# A nanobody against a MarR family regulator

The target is a MarR family transcriptional regulator from a Chloroflexota bacterium, and the binder is a 125-residue nanobody, numbered sequentially along its chain.

Target sequence: MPGQMYDPAIQRAVLEKLARWRQLPEGDLIGMLSPVERLRYRPEALDDLEWDGLIVARDAGDERVVSITEAGEAWLRQRGGIQSEGGGAA

Starting design: QVQLQESGGGLVQPGGSLRLSCAASGFTVSSVPMGWFRQAPGKEREFVAASYVNLGFTNYADSVKGRFTISTDNAKNTVYLQMNSLNSGDTAVYYCAANILGRGRRLFPEGYNYWGQGTQVTVSS

A model of the two together, with the target as the first chain:
Amino acid sequence: MPGQMYDPAIQRAVLEKLARWRQLPEGDLIGMLSPVERLRYRPEALDDLEWDGLIVARDAGDERVVSITEAGEAWLRQRGGIQSEGGGAA
Amino acid sequence: QVQLQESGGGLVQPGGSLRLSCAASGFTVSSVPMGWFRQAPGKEREFVAASYVNLGFTNYADSVKGRFTISTDNAKNTVYLQMNSLNSGDTAVYYCAANILGRGRRLFPEGYNYWGQGTQVTVSS
């Protein structure tokens, strides 16, 4: 397992941005994180997500371009309990 | 010297179409991310579309997906925004922007360091 310390909050934040935008350059993805999330973010987070099959990363020269997979979307539905209509509690 | 000049704005009826142009000089449009933003009266400048030709994809704001298309013409060094099915919510000044130096936040105005003067689009019956 590449990351020794799993950080579900950062994984969720990354997947949420990618679920909305589908595909983002890494720099744009990082720029959407909150200040707290940015302090916790490490580049290895994307490697972990890709290893788990939740995203696909491709090298596009100067930066990576990242896309969410169906598995990544499913991960959000199961653990996030979120979003598509905002009916949920905490 | 980097310059961007928008053109093609005007008055159009709901459901109509316009094509905005952004002529660039001082750099090659296909070499950097290019964006379109808009600002309606009393509102902040908002993201419309971005072209990452150097990365091979585009992004659009949800409010314009399926109706607007960003594209480039390298021979004319020009970026276009084709706007179809216009409605009153599309009324705004439209700005072309360039992200030279490859910094992030290209879905936000602060990710762009060069801007055109803007062109007015007015959708009214």

The starting design is modelled to bind through CDR2 and CDR3, with framework F47 resting on target W21. In CDR2, Y52, L55 and F57 gather around target P25, while N59 hydrogen-bonds to the backbone of target Q23. In CDR3, R105 and R106 meet target D28, and L107 and F108 lie against target M32.

All structures and binding effects here are computed estimates that await experimental testing. Substitutions always refer to the binder.

## Round 1: R106K

R106K is predicted to make the nanobody a far looser binder than the starting design. R106 lies against target P25 and forms salt bridges with target D28 and E63, whereas the variant finds no reliable pose. Lysine keeps the charge, so arginine's broad, flat guanidinium group may be what is missed.

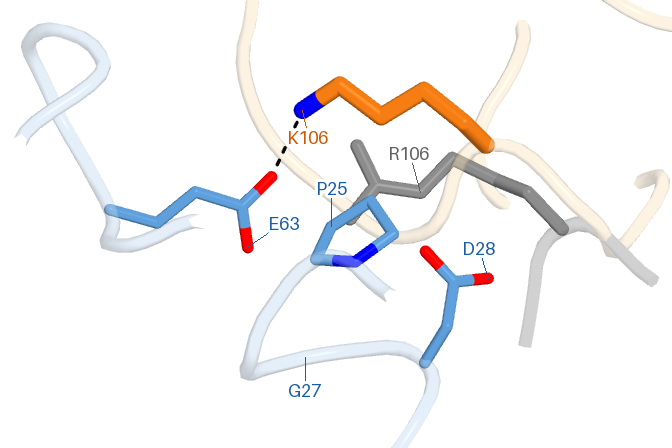
R106K beside target P25, D28 and E63, with the old side chain gray, the new one orange and target residues blue. Here and below, any dashes link polar atoms that lie close in one sampled model; a bond that most other predictions lack is treated as absent in the text.

## Round 2: Y52F+R105Y+L107I

Introduce Y52F+R105Y+L107I and the prediction is a steep decline in binding. The set removes the Y52 hydroxyl that bonds to target D28, replaces an arginine that bonds to the backbone of target G31, and shifts the branching of the side chain against target W21 and M32. No convincing complex emerges, and any of the three could be responsible.

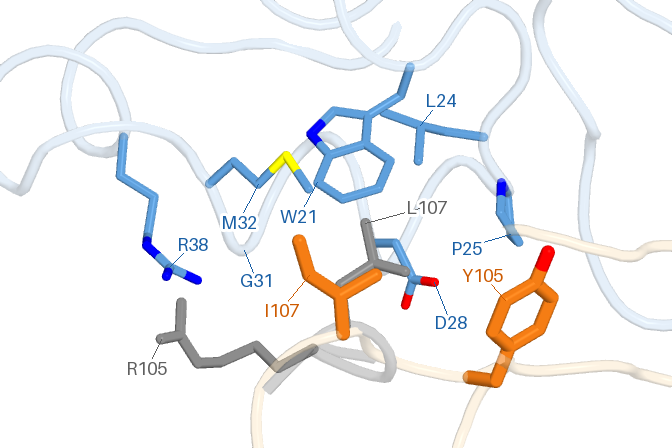
R105Y and L107I laid onto the earlier pose, near target W21, D28, G31 and M32.

## Round 3: N59S

N59S makes predicted binding weaker, and the pose becomes uncertain. Serine is shorter than asparagine and may fail to reach the backbone of target Q23.

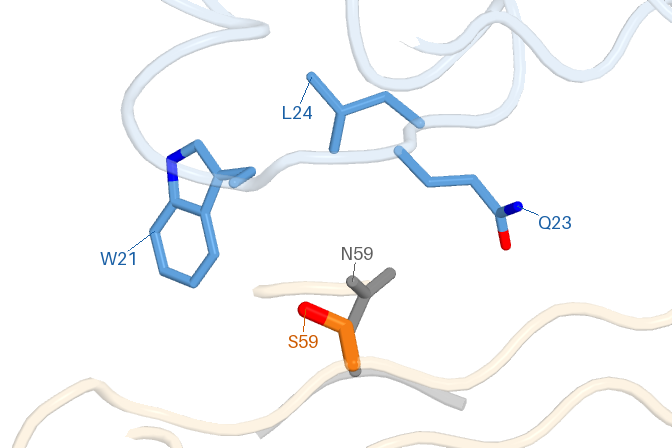
N59S with target W21, Q23 and L24.

## Round 4: L55K+F57Q+L107F

L55K+F57Q+L107F is expected to impair binding severely, leaving no dependable pose. L55 and F57 both cover target P25 and V65, a nonpolar patch that lysine and glutamine may suit poorly. The bulkier F107 could also crowd target W21 and M32.

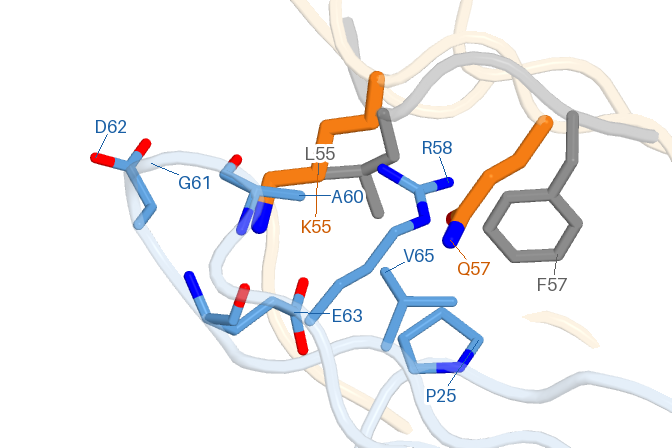
L55K and F57Q laid onto the earlier pose, near target P25, A60, E63 and V65.

## Round 5: Y52H+F57Y+R105W

Y52H+F57Y+R105W is predicted to give a much looser binder, with no settled placement. Histidine may not reproduce the bond from Y52 to target D28, tyrosine adds a hydroxyl near target P25 and V65, and tryptophan brings a rigid ring toward target G31. Their effects cannot be separated.

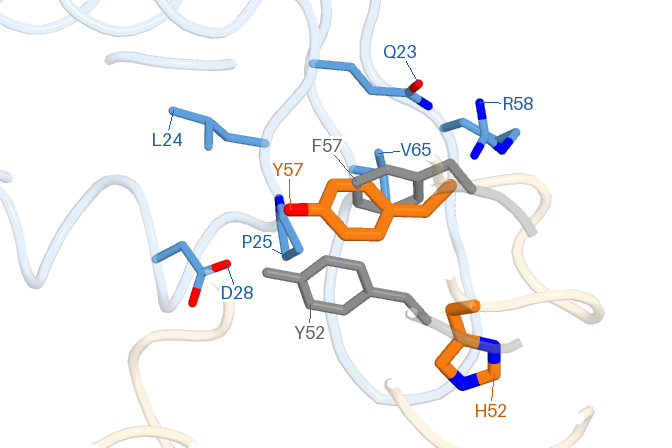
F57Y and Y52H with target Q23, P25, D28 and V65.

## Round 6: I100L+G104R+R106W

Introduce I100L+G104R+R106W and modelled binding improves, making this the running best. G104 only grazes target G27 and D28, but R104 forms salt bridges with target E26 and E63 and a backbone-to-backbone hydrogen bond with D28. W106 gives up the arginine's salt bridges, keeps its backbone bond to target D28 and covers target P25 and V65. Position 100 makes no lasting contact either way.

Nearby, binder T58 gains a backbone hydrogen bond to target Q23 and R105 settles against target G27 and D28, while Y52 loses its hold on target P25 and D28. A plausible reading is a division of labor, with charge at 104 and a flat ring at 106, although neither is tested alone.

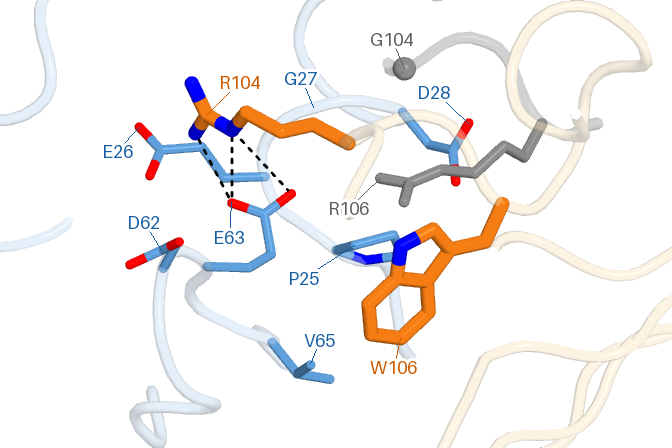
R106W and G104R with target P25, E26, D28, E63 and V65.

## Round 7: F57M+T58Y+N59F

F57M+T58Y+N59F makes computed binding weaker than that of the running best. M57 shifts from target Q23 and P25 to A60 and V65, and Y58 loses the backbone bond to Q23. F59 packs against target Q23 and P25 but cannot replace the asparagine's hydrogen bonds to the backbone of W21 and Q23. Binder R104 also loses its salt bridge to target E26. The new packing apparently does not repay these polar losses.

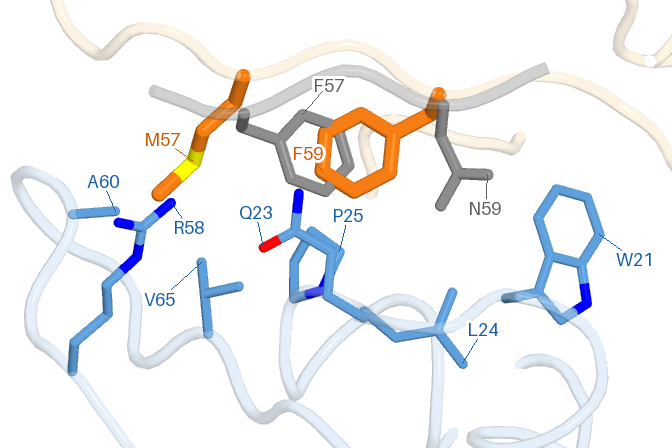
F57M and N59F with target W21, Q23, P25, A60 and V65.

## Round 8: L55W+T58Q+R105H

L55W+T58Q+R105H is expected to impair binding greatly, and no credible pose remains. Tryptophan may be too large beside target A60, glutamine could disturb the backbone bond to target Q23, and a mostly neutral histidine is a poor replacement in the salt bridge that R105 now makes with target D28.

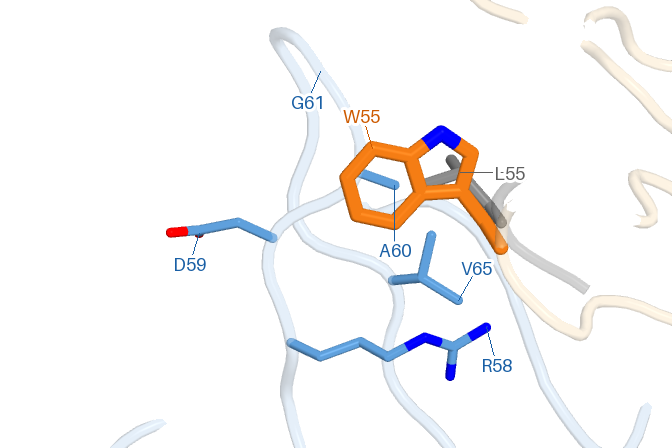
L55W with target R58, A60 and V65.

## Round 9: F57Y+R104T+L107P

F57Y+R104T+L107P is predicted to bind far more loosely than the running best and has no well-defined pose. Threonine cannot form salt bridges with target E26 and E63. Proline lacks an amide hydrogen and restricts the loop where the L107 backbone bonds to target D28. Either could matter, as could the added hydroxyl at 57.

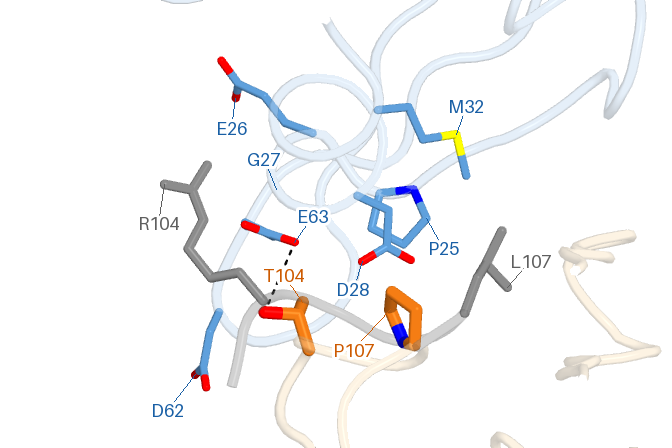
R104T and L107P with target E26, D28, M32 and E63.

## Round 10: G56K+R105Y+F108I

Introduce G56K+R105Y+F108I and expected binding drops sharply, with no reliable complex. Lysine puts a positive charge near target R58, tyrosine removes the salt bridge to target D28, and isoleucine replaces a ring lying on target D28 and M32. The blame cannot be assigned to one change.

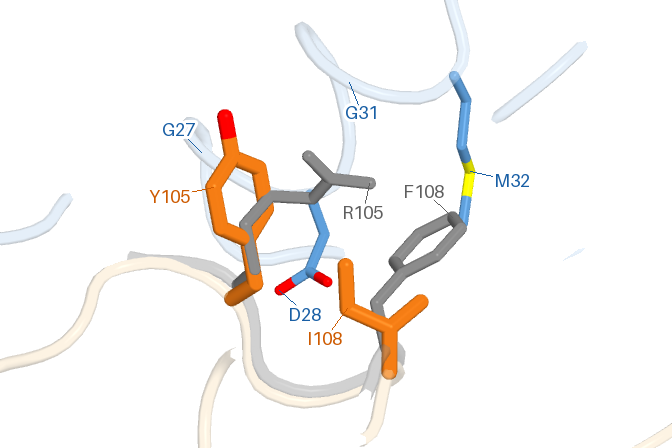
R105Y and F108I with target G27, D28, G31 and M32.

## Round 11: F57M

F57M alone makes predicted binding much weaker and leaves the pose unresolved. Methionine is also hydrophobic, so target Q23 and P25 appear to favor the particular shape of phenylalanine. The loss exceeds that in round 7, suggesting that the neighboring substitutions there partly compensate.

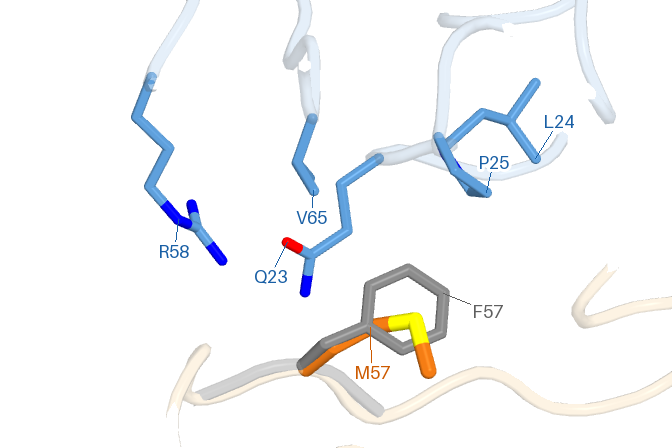
F57M laid onto the earlier pose, near target Q23, P25 and V65.

## Round 12: L55T

L55T is predicted to improve binding greatly, and it becomes the running best. Like leucine, threonine touches target A60 and bonds through its backbone to target R58. Elsewhere, contact with target G27 merely passes from binder R105 to R104. The contacts do not explain so large a gain, though a small polar side chain may sit more comfortably here.

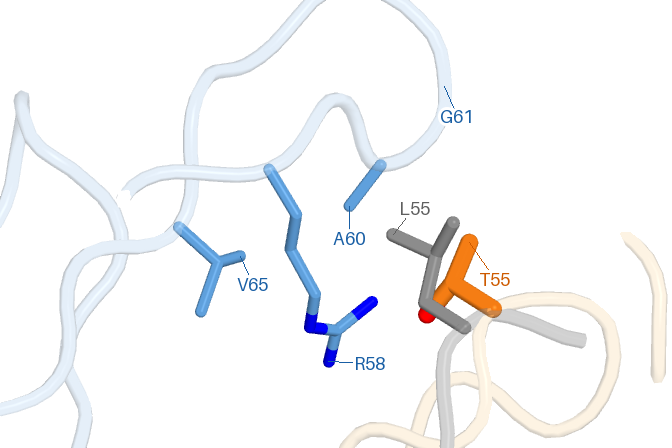
L55T with target R58, A60 and G61.

## Round 13: L100I

L100I is expected to leave the binder neither tighter nor looser, so L100 stays. Neither side chain holds a contact with the target, and a new hydrogen bond from binder K65 to the backbone of target R20 brings no evident benefit. This reversal suggests that the gain in round 6 comes from positions 104 and 106.

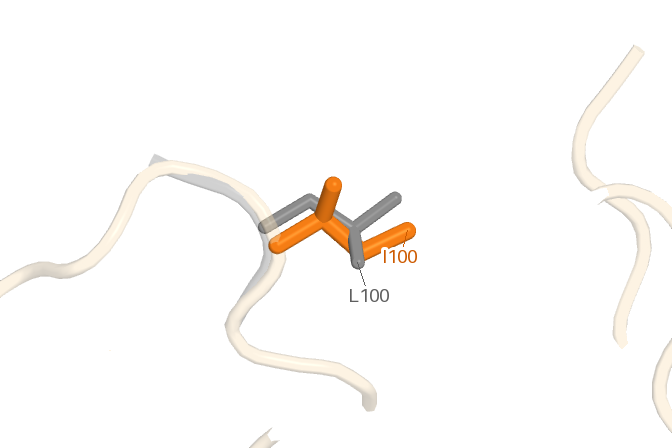
L100I, with no target residue close enough to be drawn.

## Round 14: N59Q+R103N+F108V

Introduce N59Q+R103N+F108V and the prediction is an improvement in binding, so all three are carried forward. Q59 keeps the hydrogen bonds to the backbone of target W21 and Q23, and its longer side chain also packs against W21. Position 103 stays clear of the target, while V108 gives up target M32 and only brushes D28. Binder Y52 gains contact with target G61, and L107 loses target L24. Glutamine is an attractive explanation, consistent with serine falling short, but it is not tested alone.

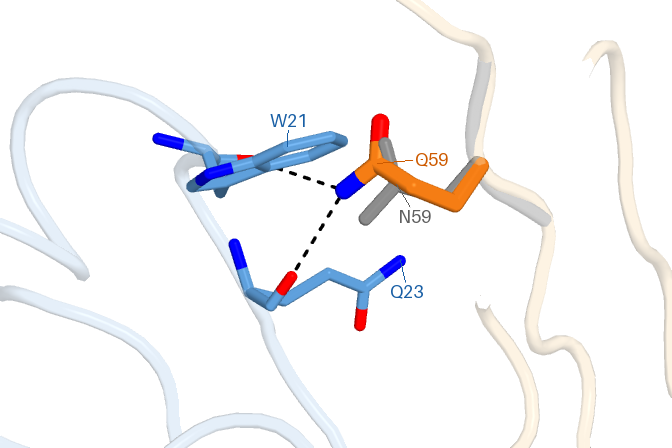
N59Q with target W21 and Q23, the old binder laid onto the new pose.

## Round 15: T55I+F57W+R104Y

T55I+F57W+R104Y makes modelled binding far weaker, without a trustworthy pose. Isoleucine removes the hydroxyl beside target A60, tryptophan enlarges the ring on target Q23, P25 and V65, and tyrosine forfeits the salt bridges to target E26 and E63. Each is a possible cause.

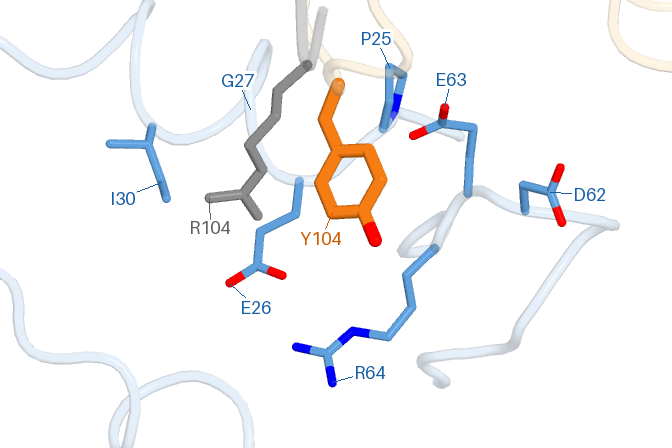
R104Y with target E26, G27 and E63.

## Round 16: Y52F+T58S+L107A

Y52F+T58S+L107A is predicted to impair binding badly, and no clear pose results. All three trim side chains: a hydroxyl from the ring beside target G61, a methyl from the residue bonded to target Q23, and most of the leucine against target W21 and D28. The last removes the most packing, but its share of the loss is unknown.

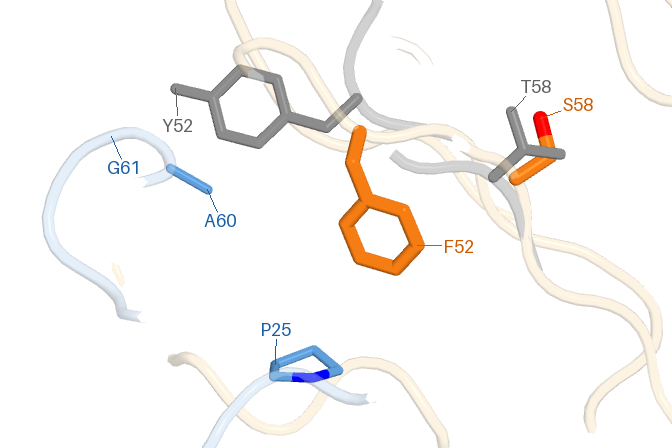
Y52F and T58S laid onto the earlier pose, near target P25, A60 and G61.

## What the target wants from a binder

The best design overall is that of round 14, carrying L55T+N59Q+I100L+R103N+G104R+R106W+F108V. It has a confidently modelled interface and is predicted to bind far better than the starting design.

Final design: QVQLQESGGGLVQPGGSLRLSCAASGFTVSSVPMGWFRQAPGKEREFVAASYVNTGFTQYADSVKGRFTISTDNAKNTVYLQMNSLNSGDTAVYYCAANLLGNRRWLVPEGYNYWGQGTQVTVSS

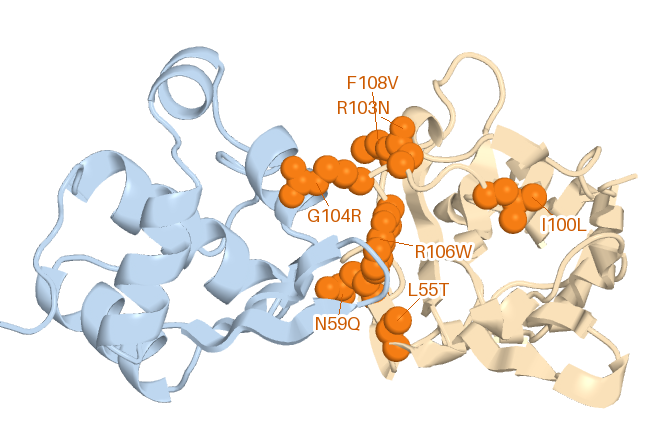
The final complex, with the target pale blue, the binder pale orange and side chains that differ from the start as orange spheres.

In CDR3, the predictions favor arginines at 104 and 105 to pair with target E26, E63 and D28, a broad ring at 106 over target P25 and V65, and leucine at 107 against target W21. The backbone at 106 and 107 also bonds to target D28.

In CDR2, they favor threonine at 55 beside target A60, phenylalanine at 57 on target Q23, P25 and V65, and an amide at 59 long enough to reach the backbone of target W21 and Q23. Binder Y52 and T58 add contacts with target G61 and Q23, while framework F47 rests on target W21 and D62 pairs with target R20. Positions 100, 103 and 108 contribute little direct contact.

The clearest things to avoid, by these predictions, are methionine at 57, serine at 59 and lysine at 106. Every variant that replaces Y52, T58, R104, R105 or L107 also fares worse, though always alongside other substitutions. Shape seems to count as much as chemical class on this surface, since even a swap that preserves charge or hydrophobicity can sharply weaken predicted binding.